The starting design is a nanobody that sits with its three binding loops, CDR1, CDR2 and CDR3, against a DUF448 domain-containing protein from Pseudoclavibacter.

Target sequence: MSSVRTCVGCRSRSERSQLLRVVLRQGSLEVDISASLPGRGAWIHPTAECTKLAIERRAFLRAFKTGKVDTEALSRHASTLEQGERTAPTTRKG

Starting nanobody: QVQLVESGGGLVQAGGSLRLSCAASGRTFSINLMGWFRQAQGKEREFVATIILRNDITYYTNSVKGRFTISRDDATNTVYLQMNSLKPEDTAIYYCAAVTSPVISILNSASSYDYWGQGTQVTVSS

The two are predicted to dock like this:
């Protein structure tokens, strides 16, 4: 119960083990892989969809209580993982 | 220091399977992230899959989702890449890589990884 967090992207609640911890360091978002760094963190599902939602909704500005957050590195990570699925929307069903 | 040794590469027919292994040695308790990259002839090294060792969260590049599975064995400090439904475009040298920093900016960028294996060749014939 105390291990549940809200994803800043989709706003769904999940166990911490299913989420990434993101921290703000020197104005840029970084993934806290160990989930052990001190200070404020934001939790997000490890998906391109939730990353995109969080950026579109300015969730990191709210989570870190700041007017300025560089999301470029996190956004580049998410968009790279999507490249293979942007082509054909038509999938044949057997 | 950390050393990584890949194995399991080879020649396989399209539609076939291979399982790659990456054995880590040295200061293995300092490793936070282990993953696989590949480099086809004449191309830049590209991300394939990675696993966060604390909680087993995995990431895959889109072209391998559903076909490749990354997993690990804590007891032997070994990470695996099970590759199913192989295609000729999967032909590449596959590299194991590791991160010892507690943070990472871009987990699917080769420049974020501190340690690299020597690579193992995978060739998929049609």
């Amino acid at each position: 119960m105390s291990s549940v967090r809200t994803c800043v992207g989709c706003r769904s609640r999940s166990e911490r083990s299913q989420l990434l911890r993101v921290v703000l360091r020197q104005g840029s978002l970084e993934v806290d892989i160990s989930a052990s760094l001190p200070g404020r963190g934001a939790w997000i599902h490890p998906t391109a969809e939730c990353t995109k939602l969080a950026i579109e909704r300015r969730a990191f500005l709210r989570a870190f209580k700041t007017g300025k957050v560089d999301t470029e590195a996190l956004s580049r990570h998410a968009s790279t993982l999507e490249q293979g699925e942007r082509t054909a929307p038509t999938t044949r069903k057997g | 220091q950390v050393q990584l040794v890949e194995s399991g590469g080879g020649l396989v027919q399209a539609g076939g399977s291979l399982r790659l292994s990456c054995a880590a040695s040295g200061r293995t308790f300092s490793i936070n992230l282990m993953g696989w990259f590949r480099q086809a002839q004449g191309k830049e090294r590209e991300f394939v899959a990675t696993i966060i060792l604390r909680n087993d969260i995995t990431y895959y590049t889109n072209s391998v989702k559903g076909r490749f599975t990354i997993s690990r064995d804590d007891a032997t400090n070994t990470v695996y890449l099970q590759m199913n439904s192989l295609k000729p475009e999967d032909t590449a040298i596959y590299y194991c890589a590791a991160v010892t920093s507690p943070v990472i900016s871009i987990l699917n960028s080769a420049s974020s990884y501190d340690y690299w294996g020597q690579g193992t060749q995978v060739t998929v014939s049609s």

Residues are numbered sequentially along each chain, not by an antibody scheme. All structures and effects on binding here are computed predictions rather than measurements.

The binder's Asn32, Leu33, Ile52 and Ile104 gather around target Ile33. CDR3 makes backbone hydrogen bonds to target Val31, Ile33 and Ser34, then runs along the helix bearing Ala73, His77 and Thr80. CDR2 reaches target Ser17, Gln18, Pro46 and Leu81. This design is the first parent, the one to which changes are made and compared.

The first change is Ser105→Ile in CDR3, where the serine only grazes target Glu30 and Ala73. The variant shows poorer predicted binding. It has no reliable placement on the target, perhaps because a branched, nonpolar side chain fits badly in the serine's space. The parent stays.

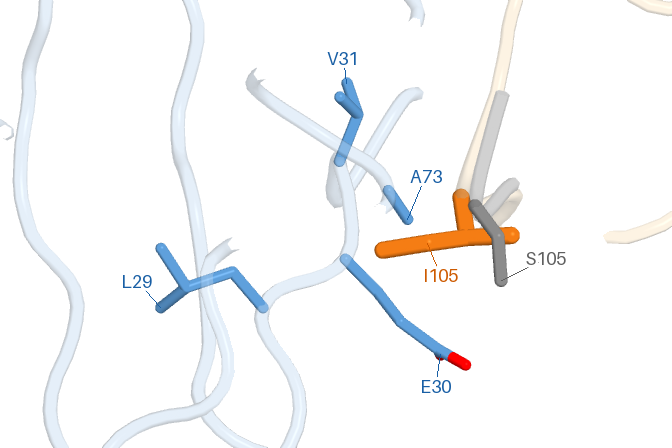
Ser105→Ile overlaid on the parent's pose near target Glu30 and Ala73, with the old side chain gray, the new one orange and target residues blue. Dashes in these pictures mark polar contacts in a single prediction; the text goes by what most predictions agree on, which may be fewer bonds.

Next come Val103→Met and Ile104→Leu, both in CDR3. Val103 rests on target Leu37, while Ile104 touches target Val31 and Ile33 and bonds to the Val31 backbone. With both installed, the nanobody is predicted to be an equivalent binder. Methionine reaches further, to target Arg25 and Glu30, and leucine keeps the backbone bond but loses the packing against Val31. Gain and loss may cancel, and neither change is kept.

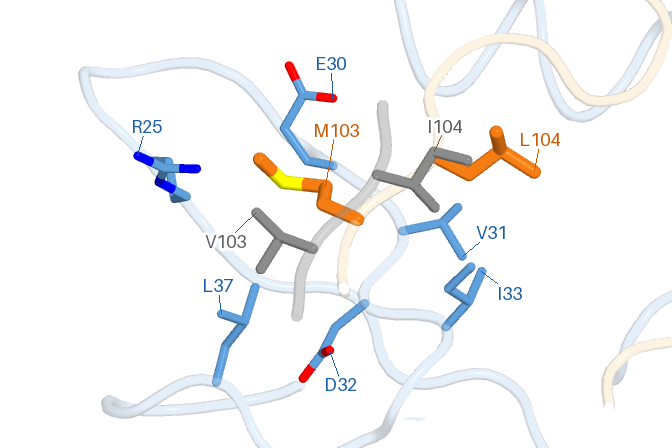
Val103→Met and Ile104→Leu beside target Arg25, Glu30, Val31, Ile33 and Leu37.

Asn55→Asp alters a CDR2 residue that lies against target Ser17 and hydrogen-bonds to its backbone. The expected effect on affinity is detrimental, and no dependable pose emerges. Aspartate has nearly the same shape but is charged and cannot donate a hydrogen bond, either of which could matter beside a backbone. Asparagine stays.

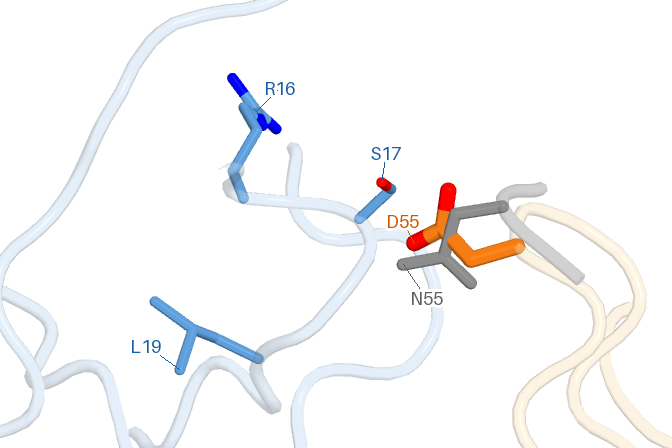
Asn55→Asp with target Arg16, Ser17 and Leu19.

Ser105→Trp returns to the serine that brushes target Glu30 and Ala73. Relative to the parent, it seems in the prediction to strongly disfavor complex formation. Again the binder cannot be placed with confidence. The larger penalty than with isoleucine suggests limited room, and the change is dropped.

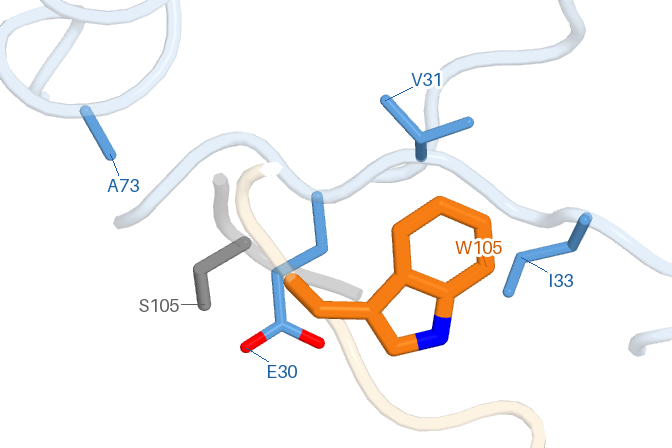
Ser105→Trp overlaid on the parent's pose near target Glu30, Val31 and Ala73.

Tyr59→Thr replaces a CDR2 ring that lies against target Pro46 and Leu81. The variant shows essentially unchanged predicted binding. Threonine keeps the Leu81 contact and gives up Pro46, which therefore seems to contribute little. The parent is retained.

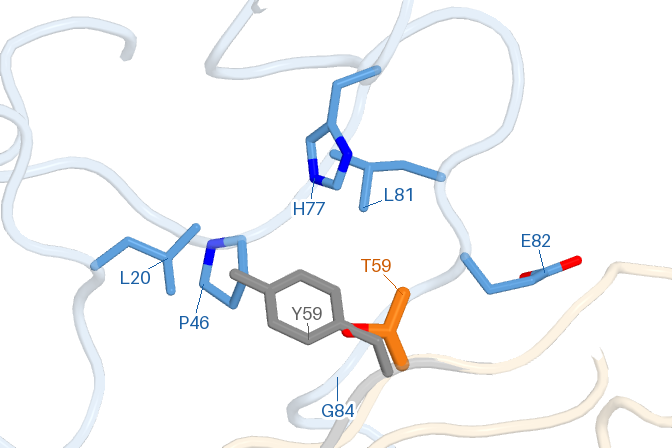
Tyr59→Thr with target Leu20, Pro46, His77 and Leu81.

Tyr59→Ser puts a still smaller side chain in place of the ring touching target Pro46 and Leu81. With serine installed, the design is expected to bind about as well as the parent. Serine only skims Pro46 and misses Leu81, so the tyrosine apparently brings little net benefit in this pose. With nothing gained, it stays.

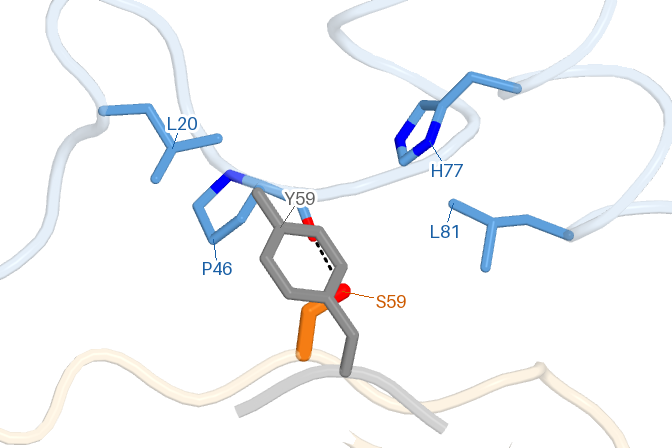
Tyr59→Ser beside target Pro46 and Leu81.

Val103→Leu lengthens the CDR3 side chain resting on target Leu37. The predicted effect on affinity is beneficial. Leucine holds Leu37 and adds contacts with target Glu30 and Asp32, probably covering more of that strand's surface. Methionine also reached further without a gain, but it is more flexible and came with a second change. This design becomes the parent.

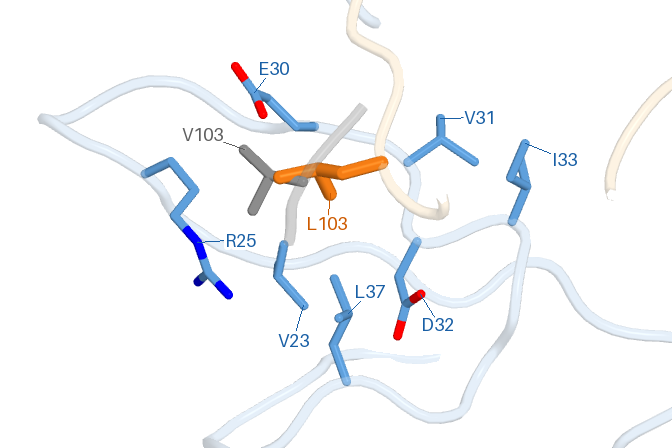
Val103→Leu among target Glu30, Asp32 and Leu37.

The next design pairs Asn55→Tyr in CDR2 with Ile106→Leu in CDR3. Asn55 bonds to the backbone of target Ser17, and Ile106 leans on target His77 and bonds to it through its own backbone. The pair is predicted to strongly disfavor complex formation, leaving no credible pose. Losing the small amide at 55 would fit the aspartate result, but the reshaped side chain at 106 could equally be responsible. Both are discarded.

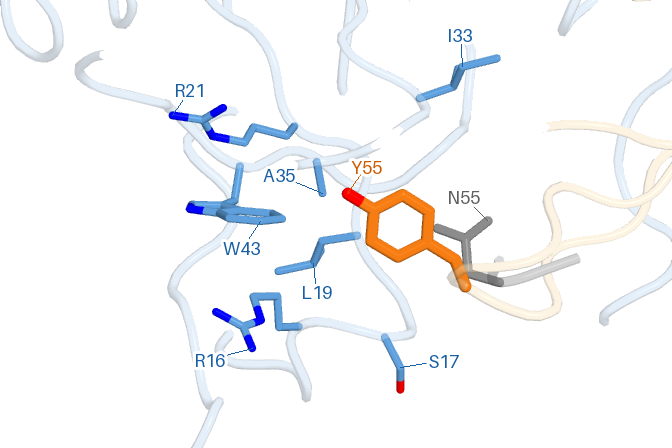
Asn55→Tyr with target Arg16, Ser17 and Leu19.

Arg54→Tyr changes a CDR2 residue that touches target Ser34. The variant shows about the same computed binding. The pose shifts: tyrosine meets target Ala35 and hydrogen-bonds to the Leu19 backbone, while the binder's Tyr59 leaves target Pro46. This looks like a trade between comparable contacts, and the parent stands.

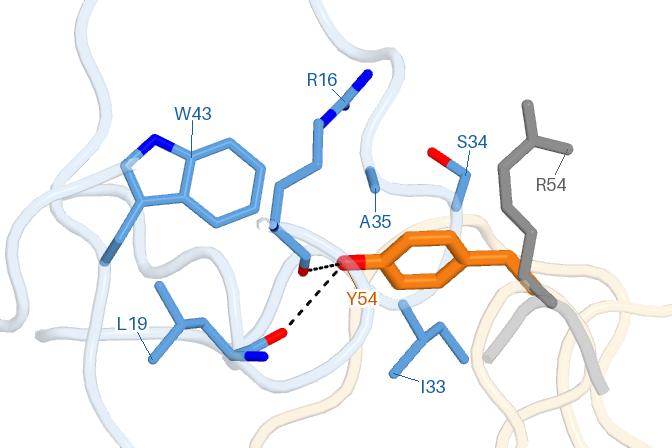
Arg54→Tyr near target Leu19, Ser34 and Ala35.

Leu33→Asn in CDR1 comes with Ser105→Phe. In this parent, the binder's Leu33 just grazes target Ile33, and Ser105 touches target Glu30 and bonds through its backbone to target His77. With these installed, the nanobody is modelled as an inferior binder. It adopts a different pose, with phenylalanine against target Val22, Val31 and Leu74 and the asparagine making no consistent contact. The ring may find room only by moving the binder, though either change could carry the cost. Neither is kept.

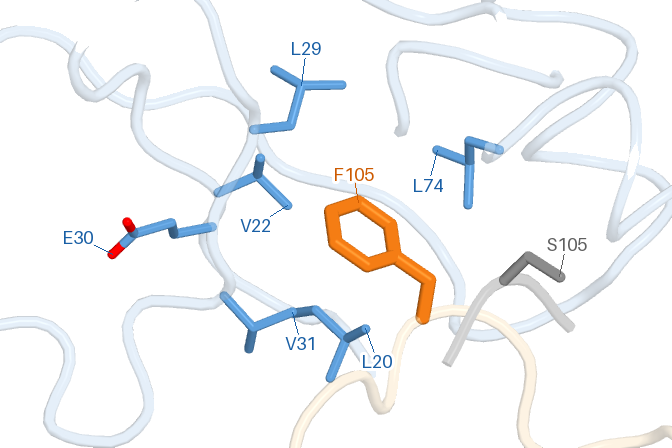
Ser105→Phe near target Val22, Val31 and Leu74, with the parent overlaid on the new pose.

Pro102→Ile alters the CDR3 residue that rests on target Leu37 and shares backbone hydrogen bonds with target Ile33 and Ser34. The expected effect on affinity is severely detrimental, and no trustworthy pose remains. Proline's ring restricts the backbone and probably holds the loop in shape for those bonds. It stays.

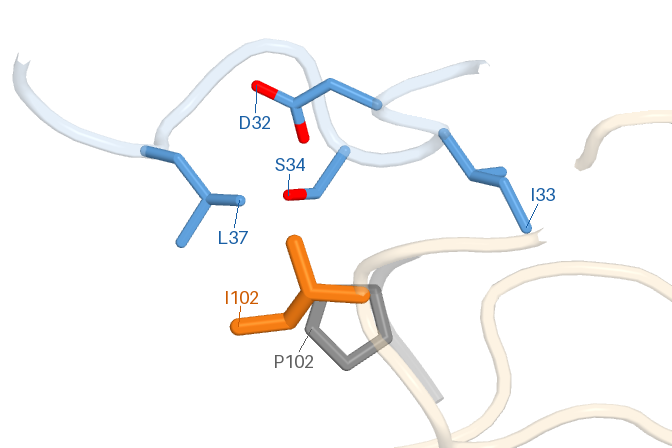
Pro102→Ile beside target Ile33, Ser34 and Leu37.

Leu33→Asn is now paired with Ser105→Gly, replacing the light touch on target Ile33 and the serine that meets target Glu30 and His77. The prediction has this pair strongly disfavoring complex formation, with no well-defined placement. It differs from the phenylalanine pair only at 105 and fares worse, so making room is not enough. Glycine may leave the loop too flexible. The parent is unchanged.

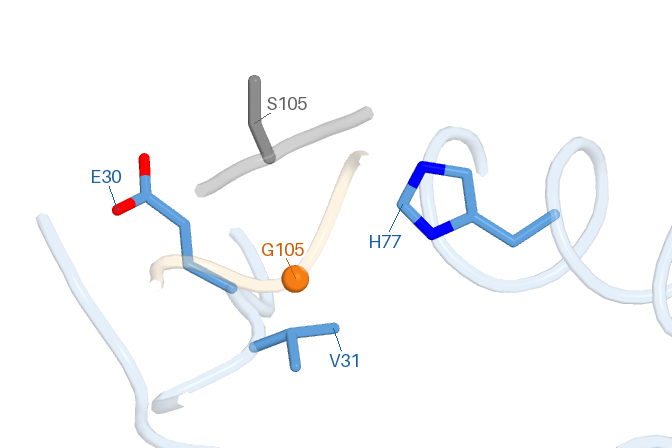
Ser105→Gly overlaid on the parent's pose near target Glu30, Val31 and His77.

Val99→Ile and Pro102→Val both fall in CDR3. Val99 is in marginal contact with target Ile33, and Pro102 touches target Leu37 and bonds to the Ile33 and Ser34 backbone. The variant shows poorer predicted binding. In a shifted pose, Val102 keeps Leu37 and the Ile33 bond but loses the Ser34 bond, and Ile99 has no lasting contact. This fits a shaping role for proline, although the two changes cannot be separated. Both are dropped.

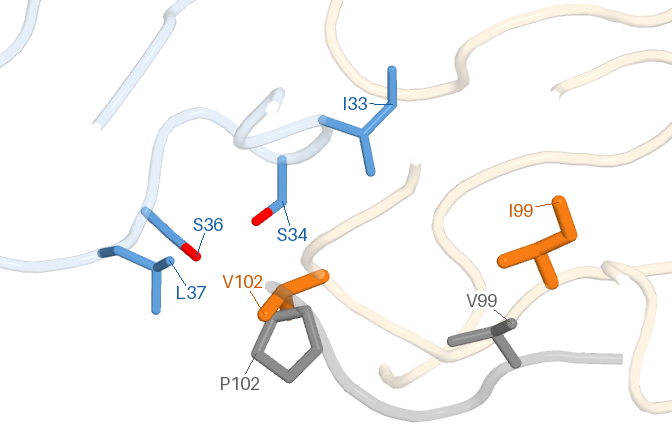
Pro102→Val and Val99→Ile with target Ile33, Ser34 and Leu37.

Asn32→Asp changes a CDR1 residue lying against target Ile33. With aspartate installed, the nanobody is expected to be a far inferior binder, and its position on the target becomes uncertain. A likely reason is the cost of pulling a charge out of water and setting it against a hydrophobic side chain. Asparagine remains.

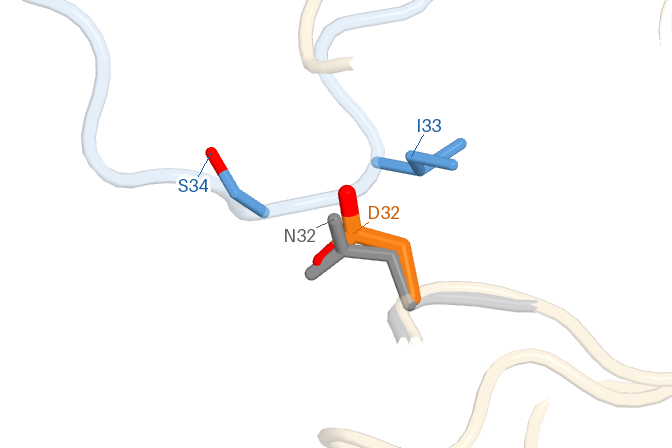
Asn32→Asp overlaid on the parent's pose beside target Ile33 and Ser34.

Thr58→Ile and Tyr59→Lys are neighbors in CDR2. Thr58 skims target Glu82, Gln83 and Gly84, while Tyr59 lies against target Pro46 and Leu81. The computed effect on affinity is detrimental. Lysine touches target Thr80 and Leu81 and bonds to the Thr80 backbone, and isoleucine merely brushes target Glu85. The binder's Arg54 also comes close to target Arg16. That repulsion, or a charge beside Leu81, may outweigh the new bond, but neither change can be singled out. The parent stays.

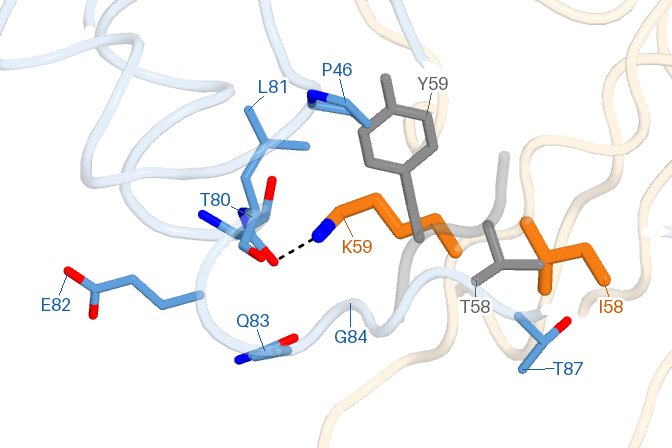
Tyr59→Lys and Thr58→Ile with target Pro46, Thr80, Leu81 and Glu82.

Ile104→Val and Leu107→Asn shrink two CDR3 side chains. Ile104 touches target Val31 and Ile33 and bonds to the Val31 backbone, while Leu107 leans on target His77 and bonds to it through its own backbone. Relative to the parent, the pair is predicted to favor complex formation. Valine keeps the backbone bond and the Ile33 contact, and asparagine only grazes target Arg76. Between them, the binder's Ile106 now meets target Val22 and Leu29 and forms a backbone bond with Leu29, although Asn55 lets go of target Ser17. Less bulk may let CDR3 pair further along the target's strand. The credit belongs to the pair, and this design becomes the parent.

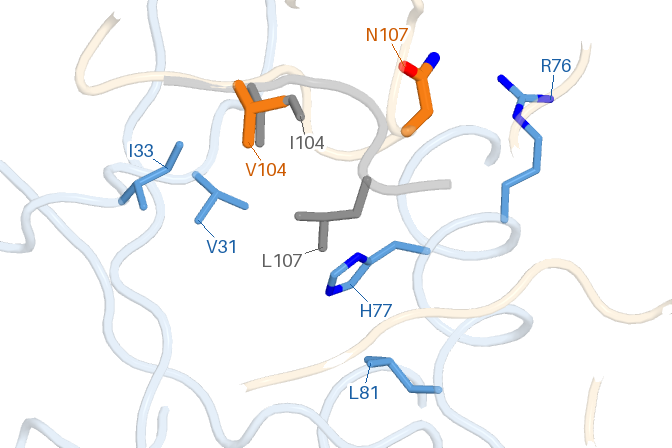
Ile104→Val and Leu107→Asn with target Val31, Ile33, Arg76 and His77.

Tyr59→Phe removes the hydroxyl from a ring that now lies against target His77 and Leu81. The variant shows much better predicted binding. Phenylalanine keeps both contacts and adds target Leu20. The binder's Asn55 regains its bond to target Ser17, and framework Lys65 bonds to the target Leu81 backbone. Without a hydroxyl to bury, the ring can probably settle deeper among the leucines. That would also explain why small polar replacements were neutral in the starting design: tyrosine may never have used this patch fully. This is the new parent.

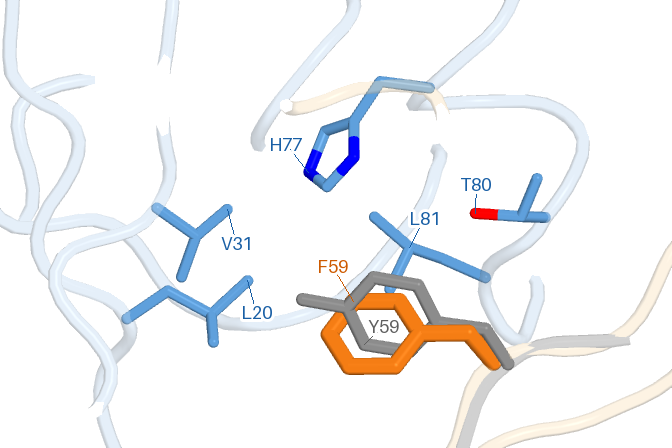
Tyr59→Phe among target Leu20, His77 and Leu81.

Asn107→Tyr enlarges a CDR3 residue that now touches target Ala73. With tyrosine installed, the nanobody is predicted to be a far inferior binder. The ring lies against target Val31 and His77, but the binder's Ile106 loses both its packing and its backbone bond with target Leu29, and Arg54 approaches the like-charged target Arg16. The bulk appears to pry CDR3 from the strand, so the change is rejected.

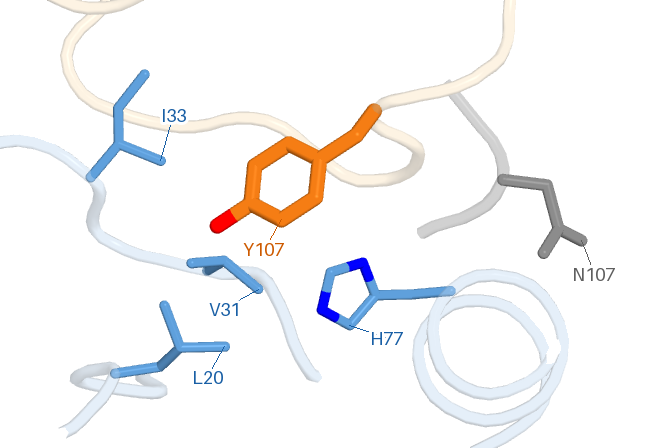
Asn107→Tyr near target Val31 and His77, with the parent overlaid on the new pose.

The best design overall carries Tyr59→Phe, Val103→Leu, Ile104→Val and Leu107→Asn. It has a confidently modelled interface and is predicted to bind far better than the start.

Final nanobody: QVQLVESGGGLVQAGGSLRLSCAASGRTFSINLMGWFRQAQGKEREFVATIILRNDITFYTNSVKGRFTISRDDATNTVYLQMNSLKPEDTAIYYCAAVTSPLVSINNSASSYDYWGQGTQVTVSS

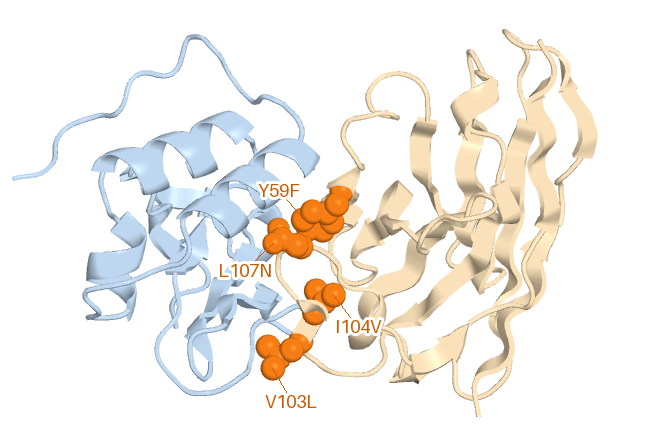
The final complex, with the target pale blue, the binder pale orange and side chains that differ from the start as orange spheres.

For this target, the predictions favor a CDR3 whose residues 102, 104 and 106 make backbone bonds with target Ile33, Val31 and Leu29. That loop does best with rigid proline at 102, leucine at 103 to reach from target Leu37 across Glu30 and Asp32, serine at 105, and the compact pairing of Val104 with Asn107. Outside CDR3, the predictions favor a hydroxyl-free aromatic ring at 59 against target Leu20, His77 and Leu81, uncharged residues around target Ile33, and asparagine at 55 near the target Ser17 backbone. They argue against aspartate at binder positions 32 and 55, bulk or glycine at 105, a large ring at 107, and replacing Pro102. New side-chain contacts seem to be of little use when they come at the expense of CDR3's backbone pairing.